The target is a TonB C-terminal domain-containing protein from a Planctomycetaceae bacterium; the sequence shown may be a single domain of it. The binding site combines a glycine-rich loop, a neighbouring polar loop, aromatic strand residues and a helical surface rich in basic side chains.

Target sequence: MKPYVGLTLLIVGTASLASAGESPAFKVIEVQQTGGFAGVNITYRITPDGEYTRKSRQGTVKGKLDAKQTKTLANAVTAINWEKLPAKLHDPNVADDFVYEMHFIIGEKTHRVTADGTVARKNAYLKPILMTLFKIQRMPVK

Starting design, a 65-residue minibinder: NEFDGLSPGEKRDKIIDLLQDIDTEIDPLKFLLESENKSDEDKDFMFLLIYLITMNTISIIQILQ

This is the structural model for those sequences.
Amino acid sequence: MKPYVGLTLLIVGTASLASAGESPAFKVIEVQQTGGFAGVNITYRITPDGEYTRKSRQGTVKGKLDAKQTKTLANAVTAINWEKLPAKLHDPNVADDFVYEMHFIIGEKTHRVTADGTVARKNAYLKPILMTLFKIQRMPVK
Amino acid sequence: NEFDGLSPGEKRDKIIDLLQDIDTEIDPLKFLLESENKSDEDKDFMFLLIYLITMNTISIIQILQ
């Protein structure tokens, strides 16, 4: 029995198991942004490959985040401690704020967070999520 | 101007769209203004936001003329 044949098969199997053990940081992120002074209602949907849609009264925009933005978003979602992040982040002293209703679909779970814009901008977990949305908001309609 | 072909209803709808665009441009500007250490990318984004607010405001003025 030649030992290198057995090692080769184990190496291939180990590499396959390591690859099969990797999963995306999320399945889908869905966000509804409502409010402001002009009555904004925008819906965002982002998949782990960086593909996105943005729907507003002006229509639907489809696009793709670049590789850096896609990785930044995946890292941001992975960094969320769901035990520490409240499901609702609200500041009753701010008028005409945006409200972000966020659904993070991760495996078989959906994590729901509703956050006012002022609170979300200051939250360490939500800041990078909002920054991604700000970039998507500026993508032109094709 | 580029809005002269719009009906009165279309002009009102366009103004609402421009106001909503300005509304969504202000929020990231607030976020960036609150940042202590701005990268060159952050500064470029701030200037883009200011430019967009300005151009959207000019568009509203043109519709109302």

Helix 1 of the binder runs from target R57 and Q58, past the G36–V40 loop, to target F98, Y100, R121 and F134. Helix 2 lies against target F134, K135 and R138. All structures and binding changes described here are computational predictions, not experimental observations. Each mutant is made from, and compared with, the working design, meaning the best design up to that point.

## Mutant 1: F31M

The F31M variant is predicted to gain affinity for the target. In helix 1, phenylalanine lies against target R121, K127, M131 and F134. Methionine exchanges the M131 contact for one with L130, while binder F45 picks up M131. A flexible hydrophobic chain may fit this patch better than a rigid ring. F31M is carried forward.

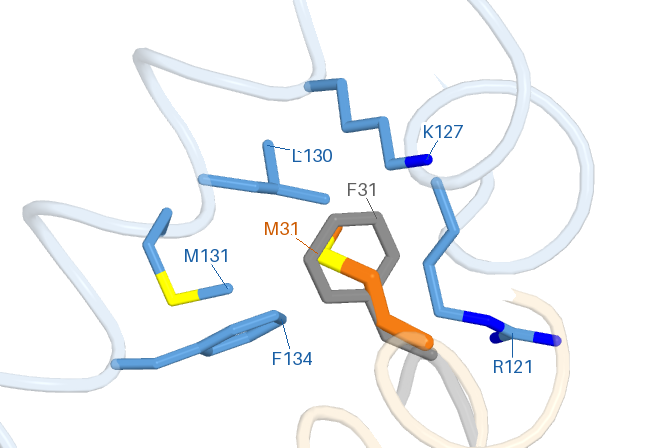
F31M beside target R121, K127, L130, M131 and F134, with the old side chain in gray, the new one in orange and target residues in blue. In every panel, a dashed line is a polar contact in that particular model; the discussion ignores those that don't recur across predictions.

## Mutant 2: D27K

For D27K, predicted affinity is greatly diminished versus the working design. The helix 1 aspartate hydrogen-bonds to target Y100, forms a salt bridge with R121 and contacts F98 and F134. Lysine keeps only F98, and binder K30 and E34 also lose contact with R121. Placing a positive charge beside this arginine probably disrupts the whole cluster.

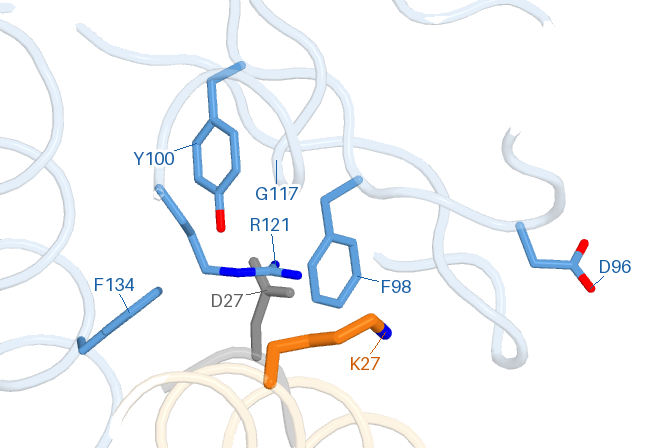
D27K with target F98, Y100, R121 and F134.

## Mutant 3: P28S

The P28S variant's modelled binding underperforms that of the working design. Serine preserves the helix 1 proline's contact with target F134 and adds a hydrogen bond to Q137, but binder F45 separates from target M131. The new bond apparently does not compensate for removing proline's compact nonpolar ring or its influence on helix shape.

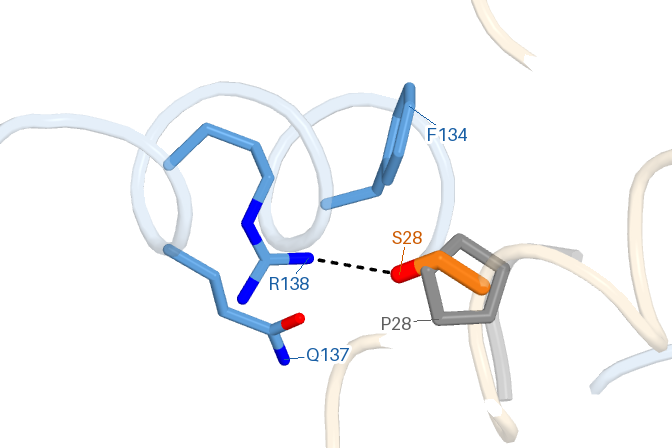
P28S near target F134, Q137 and R138.

## Mutant 4: Q20Y, D21T, D23H

The Q20Y/D21T/D23H variant is expected to lose much of its affinity. In helix 1, Q20 hydrogen-bonds to the backbone of target A38 and G39, D23 to that of target F37 and A38, and D21 to target Q58. The mutant cannot be placed reliably on the target, so its new contacts are unknown. Replacing these polar anchors together is a plausible cause.

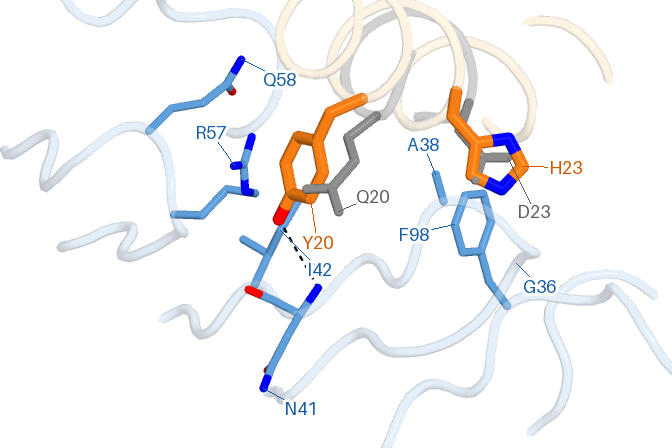
D23H and Q20Y with target G36, A38, R57, Q58 and F98.

## Mutant 5: Q20M, F45Y

With Q20M and F45Y, computed affinity is sharply diminished. Methionine still touches target V40 and R57 but cannot reproduce glutamine's hydrogen bonds to the loop backbone. In helix 2, F45 rests on target M131, F134, K135 and R138, whereas tyrosine retains only R138. Either loss could contribute.

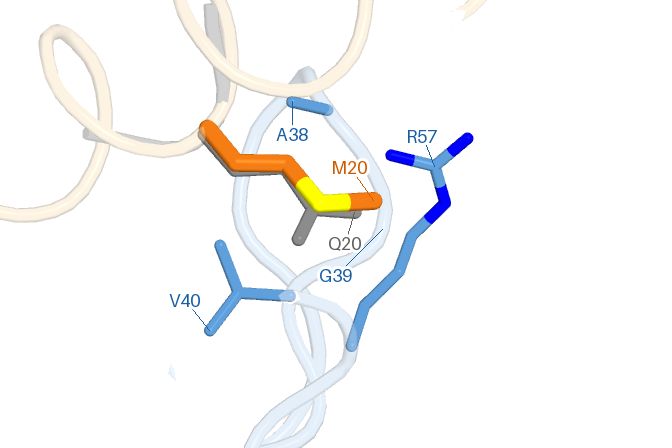
Q20M beside target A38, G39, V40 and R57.

## Mutant 6: D21L

The D21L variant's predicted binding falls short of the working design's. Aspartate hydrogen-bonds to target Q58, while leucine finds no stable partner. Binder D17 and Q20 bond to Q58 instead, and binder F45 loses target M131. A polar side chain appears better suited to this edge of the site.

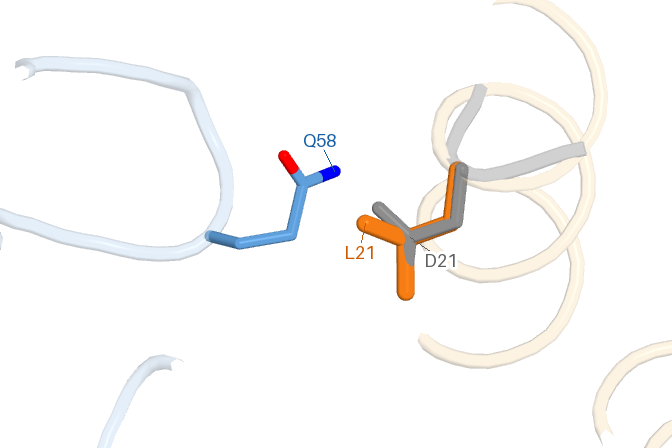
D21L next to target Q58.

## Mutant 7: L19A, Q20V, E41R

The L19A/Q20V/E41R variant is predicted to suffer a large loss of affinity. Position 19 only grazes target F37 and A38 with either side chain. Valine at 20 forfeits the loop hydrogen bonds and scarcely reaches the target. In helix 2, E41R replaces a salt bridge to target K135 with a positive charge near target K68. The last two mutations are the likelier causes, although neither is isolated.

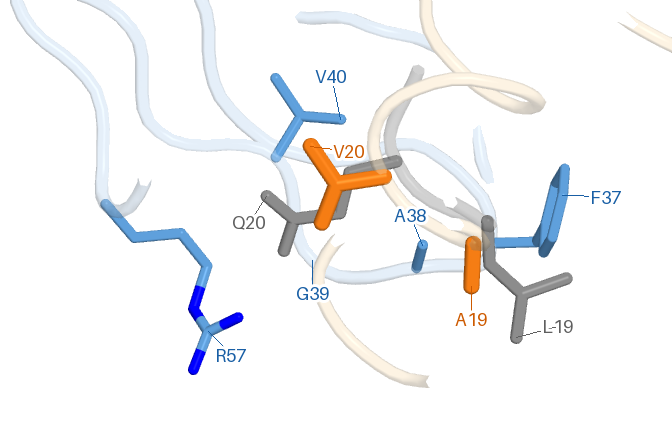
Q20V and L19A with target F37, A38, G39, V40 and R57.

## Mutant 8: Q20Y

For Q20Y alone, modelled affinity is diminished. Tyrosine lies against target V40, I42 and R57 and hydrogen-bonds to the backbone of target N41 rather than A38 and G39. Binder D13 also loses its salt bridge and hydrogen bond to R57. The ring's new contacts seem a poor exchange for the fit of glutamine's amide to the loop.

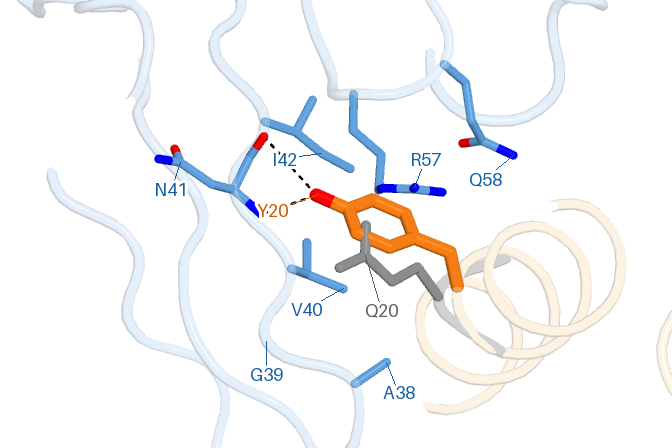
Q20Y among target A38, G39, V40, N41, I42 and R57.

## Mutant 9: D23M

The D23M variant's computed binding underperforms that of the working design. Methionine remains against target G36, F37, A38 and F98, but the V40 contact and the hydrogen bonds to the F37 and A38 backbone disappear. Binder E34 also loses its salt bridge to target R121. This suggests that the loop's backbone NH groups need a good acceptor as well as packing.

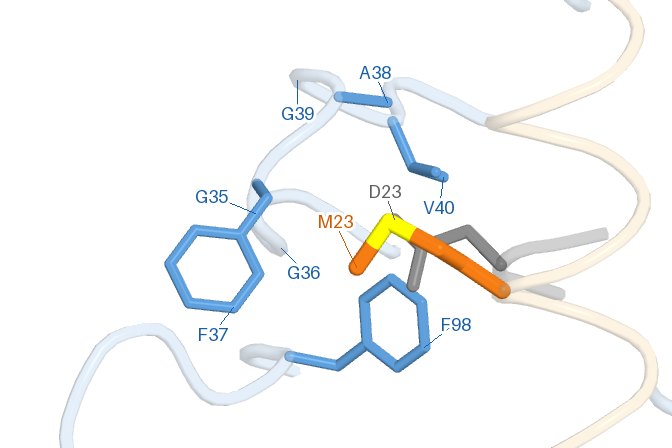
D23M against target G36, F37, A38, V40 and F98.

## Mutant 10: D23F, K30E, L48A

The D23F/K30E/L48A variant is expected to bind far more weakly. Phenylalanine touches only target F37 and A38, without aspartate's hydrogen bonds. K30E in helix 1 turns a like-charge approach to target R121 into a salt bridge, although binder E34 loses its own. Position 48 in helix 2 stays marginal to target R138. By analogy with D23M, the lost loop bonds probably contribute.

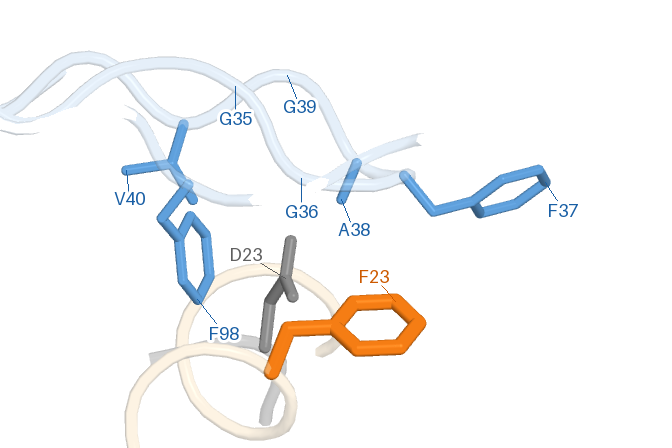
D23F with target G36, F37, A38, V40 and F98.

## Mutant 11: L19I, M31F

With L19I and M31F, predicted affinity is reduced versus the working design. Isoleucine, like leucine, merely brushes target F37 and A38. The restored phenylalanine returns from target L130 to M131. Because this reverses mutant 1, the reversion is the simplest explanation.

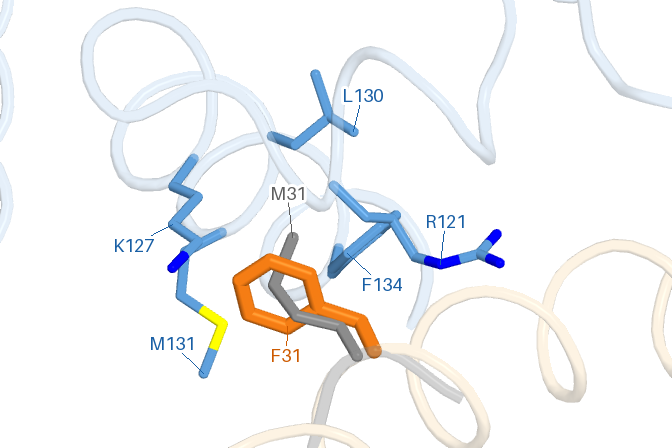
M31F beside target R121, K127, L130, M131 and F134.

## Mutant 12: D23N, S35D, L49N

The D23N/S35D/L49N variant's modelled binding outperforms that of the working design. Asparagine at 23 preserves the hydrogen bonds to the backbone of target F37 and A38, so these do not require a charge. In the binder's loop, D35 forms a salt bridge with target K127, which serine hardly reaches. In helix 2, N49 hydrogen-bonds to target R138, where leucine has no steady contact. The contributions cannot be separated, and all three mutations are carried forward.

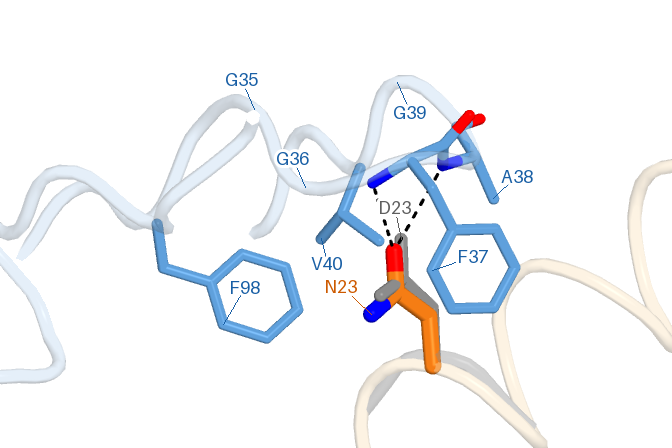
D23N against target G36, F37, A38, V40 and F98.

## Mutant 13: D13W, E34A

The D13W/E34A variant is predicted to keep roughly the affinity of the working design. Tryptophan, early in helix 1, lies against target R57 in place of aspartate's salt bridge and hydrogen bond, and binder I16 loses its R57 contact. Contact between the ring and the arginine may offset these losses. Alanine removes only E34's glancing contact with target K122. Neither mutation is adopted.

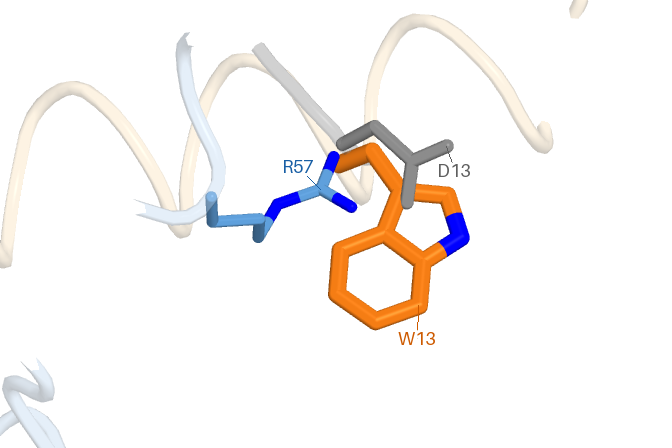
D13W next to target R57.

## Mutant 14: D17S

For D17S, computed affinity is diminished. Serine maintains this helix 1 position's contact with target Q58 but loses the salt bridge to R57, and binder D13 loses its hydrogen bond to the same arginine. The negative charge at 17 probably helps hold R57 against the binder.

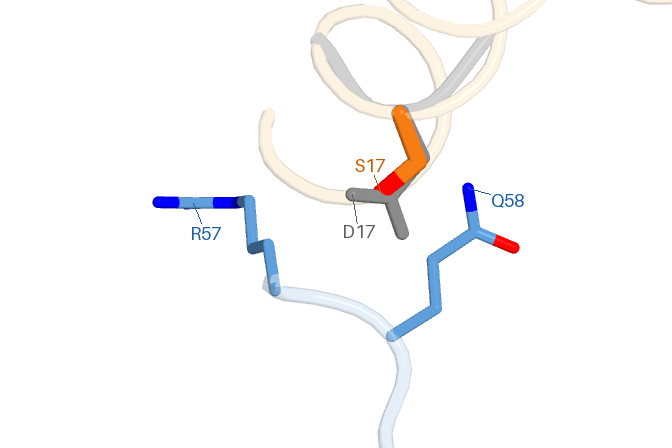
D17S with target R57 and Q58.

## Mutant 15: N23Y, P28I, L52E

The N23Y/P28I/L52E variant's predicted binding falls far below the working design's. Tyrosine still covers the glycine-rich loop but hydrogen-bonds to the backbone of target D96 instead of F37 and A38. Isoleucine adds target R138 to the F134 contact, while binder D27 loses F134. In helix 2, L52E turns a marginal contact with R138 into a salt bridge. The lost loop bonds may outweigh these gains, though no mutation is tested alone.

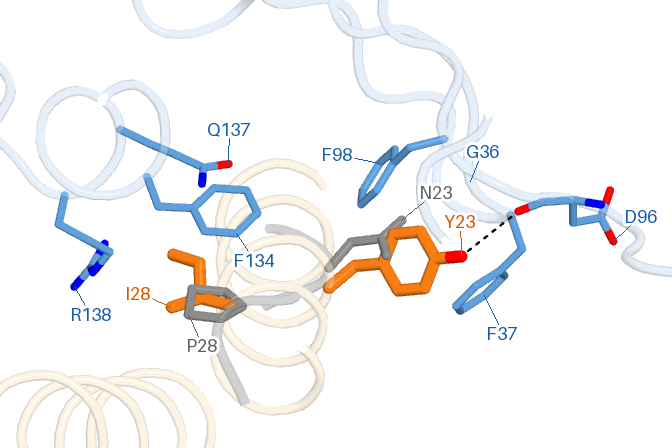
N23Y and P28I with target F37, D96, F98, F134 and R138.

## Mutant 16: D27E, F47K

The D27E/F47K variant is expected to gain affinity for the target. Glutamate keeps aspartate's hydrogen bond to target Y100, salt bridge to R121 and packing against F98 and F134. Position 47 in helix 2 has no stable target contact before or after. Binder E25 and M31 lose target R138 and L130, respectively. The contacts do not explain the improvement. Both mutations are carried forward.

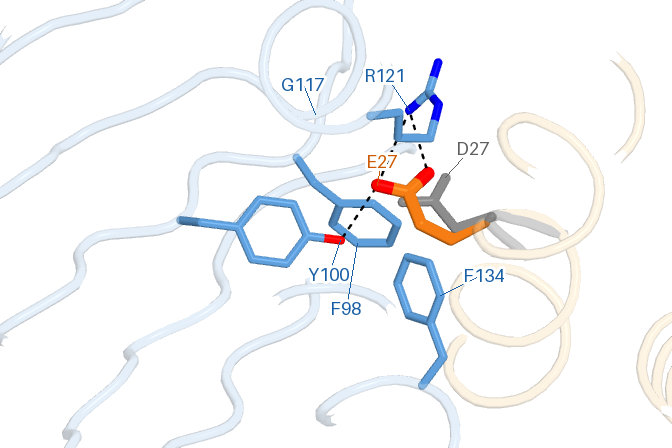
D27E among target F98, Y100, R121 and F134.

## Mutant 17: P28Y

With P28Y, modelled affinity is diminished versus the working design. Tyrosine extends proline's contact with target F134 to M131 and R138. However, binder L32 loses M131 and binder E41 loses its salt bridges to target K68 and K135, while binder E25 and E34 gain bridges to target R138 and R121. The bulky ring may shift how the helices sit. Proline is retained.

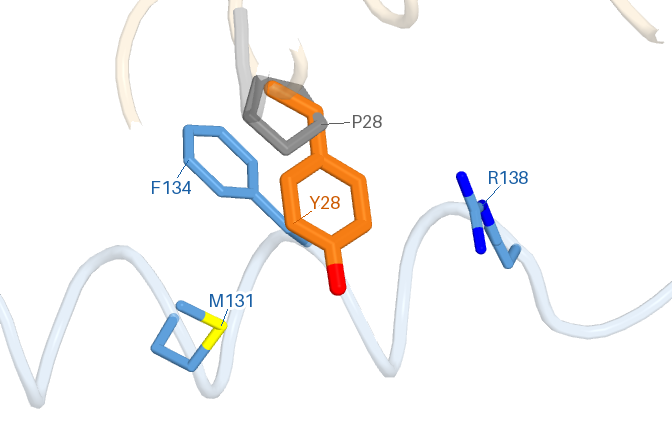
P28Y beside target M131, F134 and R138.

## Final design and interface preferences

The best design is mutant 16, which carries D23N, D27E, F31M, S35D, F47K and L49N. It is predicted to bind far better than the starting design, and its interface is modelled with confidence.

Final sequence: NEFDGLSPGEKRDKIIDLLQDINTEIEPLKMLLEDENKSDEDKDFMKLNIYLITMNTISIIQILQ

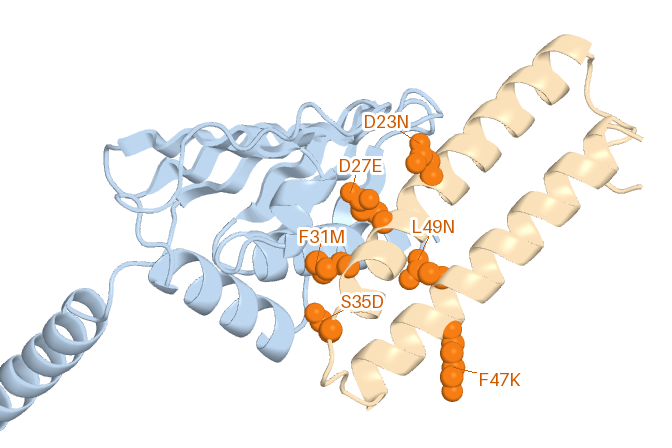
The final complex, with the target in pale blue, the binder in pale orange and side chains that differ from the start as orange spheres.

The predictions favor a binder that meets the target's glycine-rich loop with polar side chains matched to its backbone: glutamine at 20 and asparagine or aspartate at 23. They also favor acidic residues at binder 17, 21 and 27, facing target R57, Q58 and the Y100/R121 pair, respectively. Binder D35 and E41 pair with target lysines, although their individual value is untested. Position 13 appears more tolerant.

Around target M131 and F134, the preferred binder surface is nonpolar, with proline at 28, methionine rather than phenylalanine at 31 and, on less direct evidence, phenylalanine at 45. Changes to avoid are hydrophobic or aromatic replacements at 20, 21 and 23, removal of the charge at 17, serine or bulky residues at 28, and a positive charge at 27 or probably 41. New contacts generally do not raise predicted affinity when they cost the hydrogen bonds to the target's loop.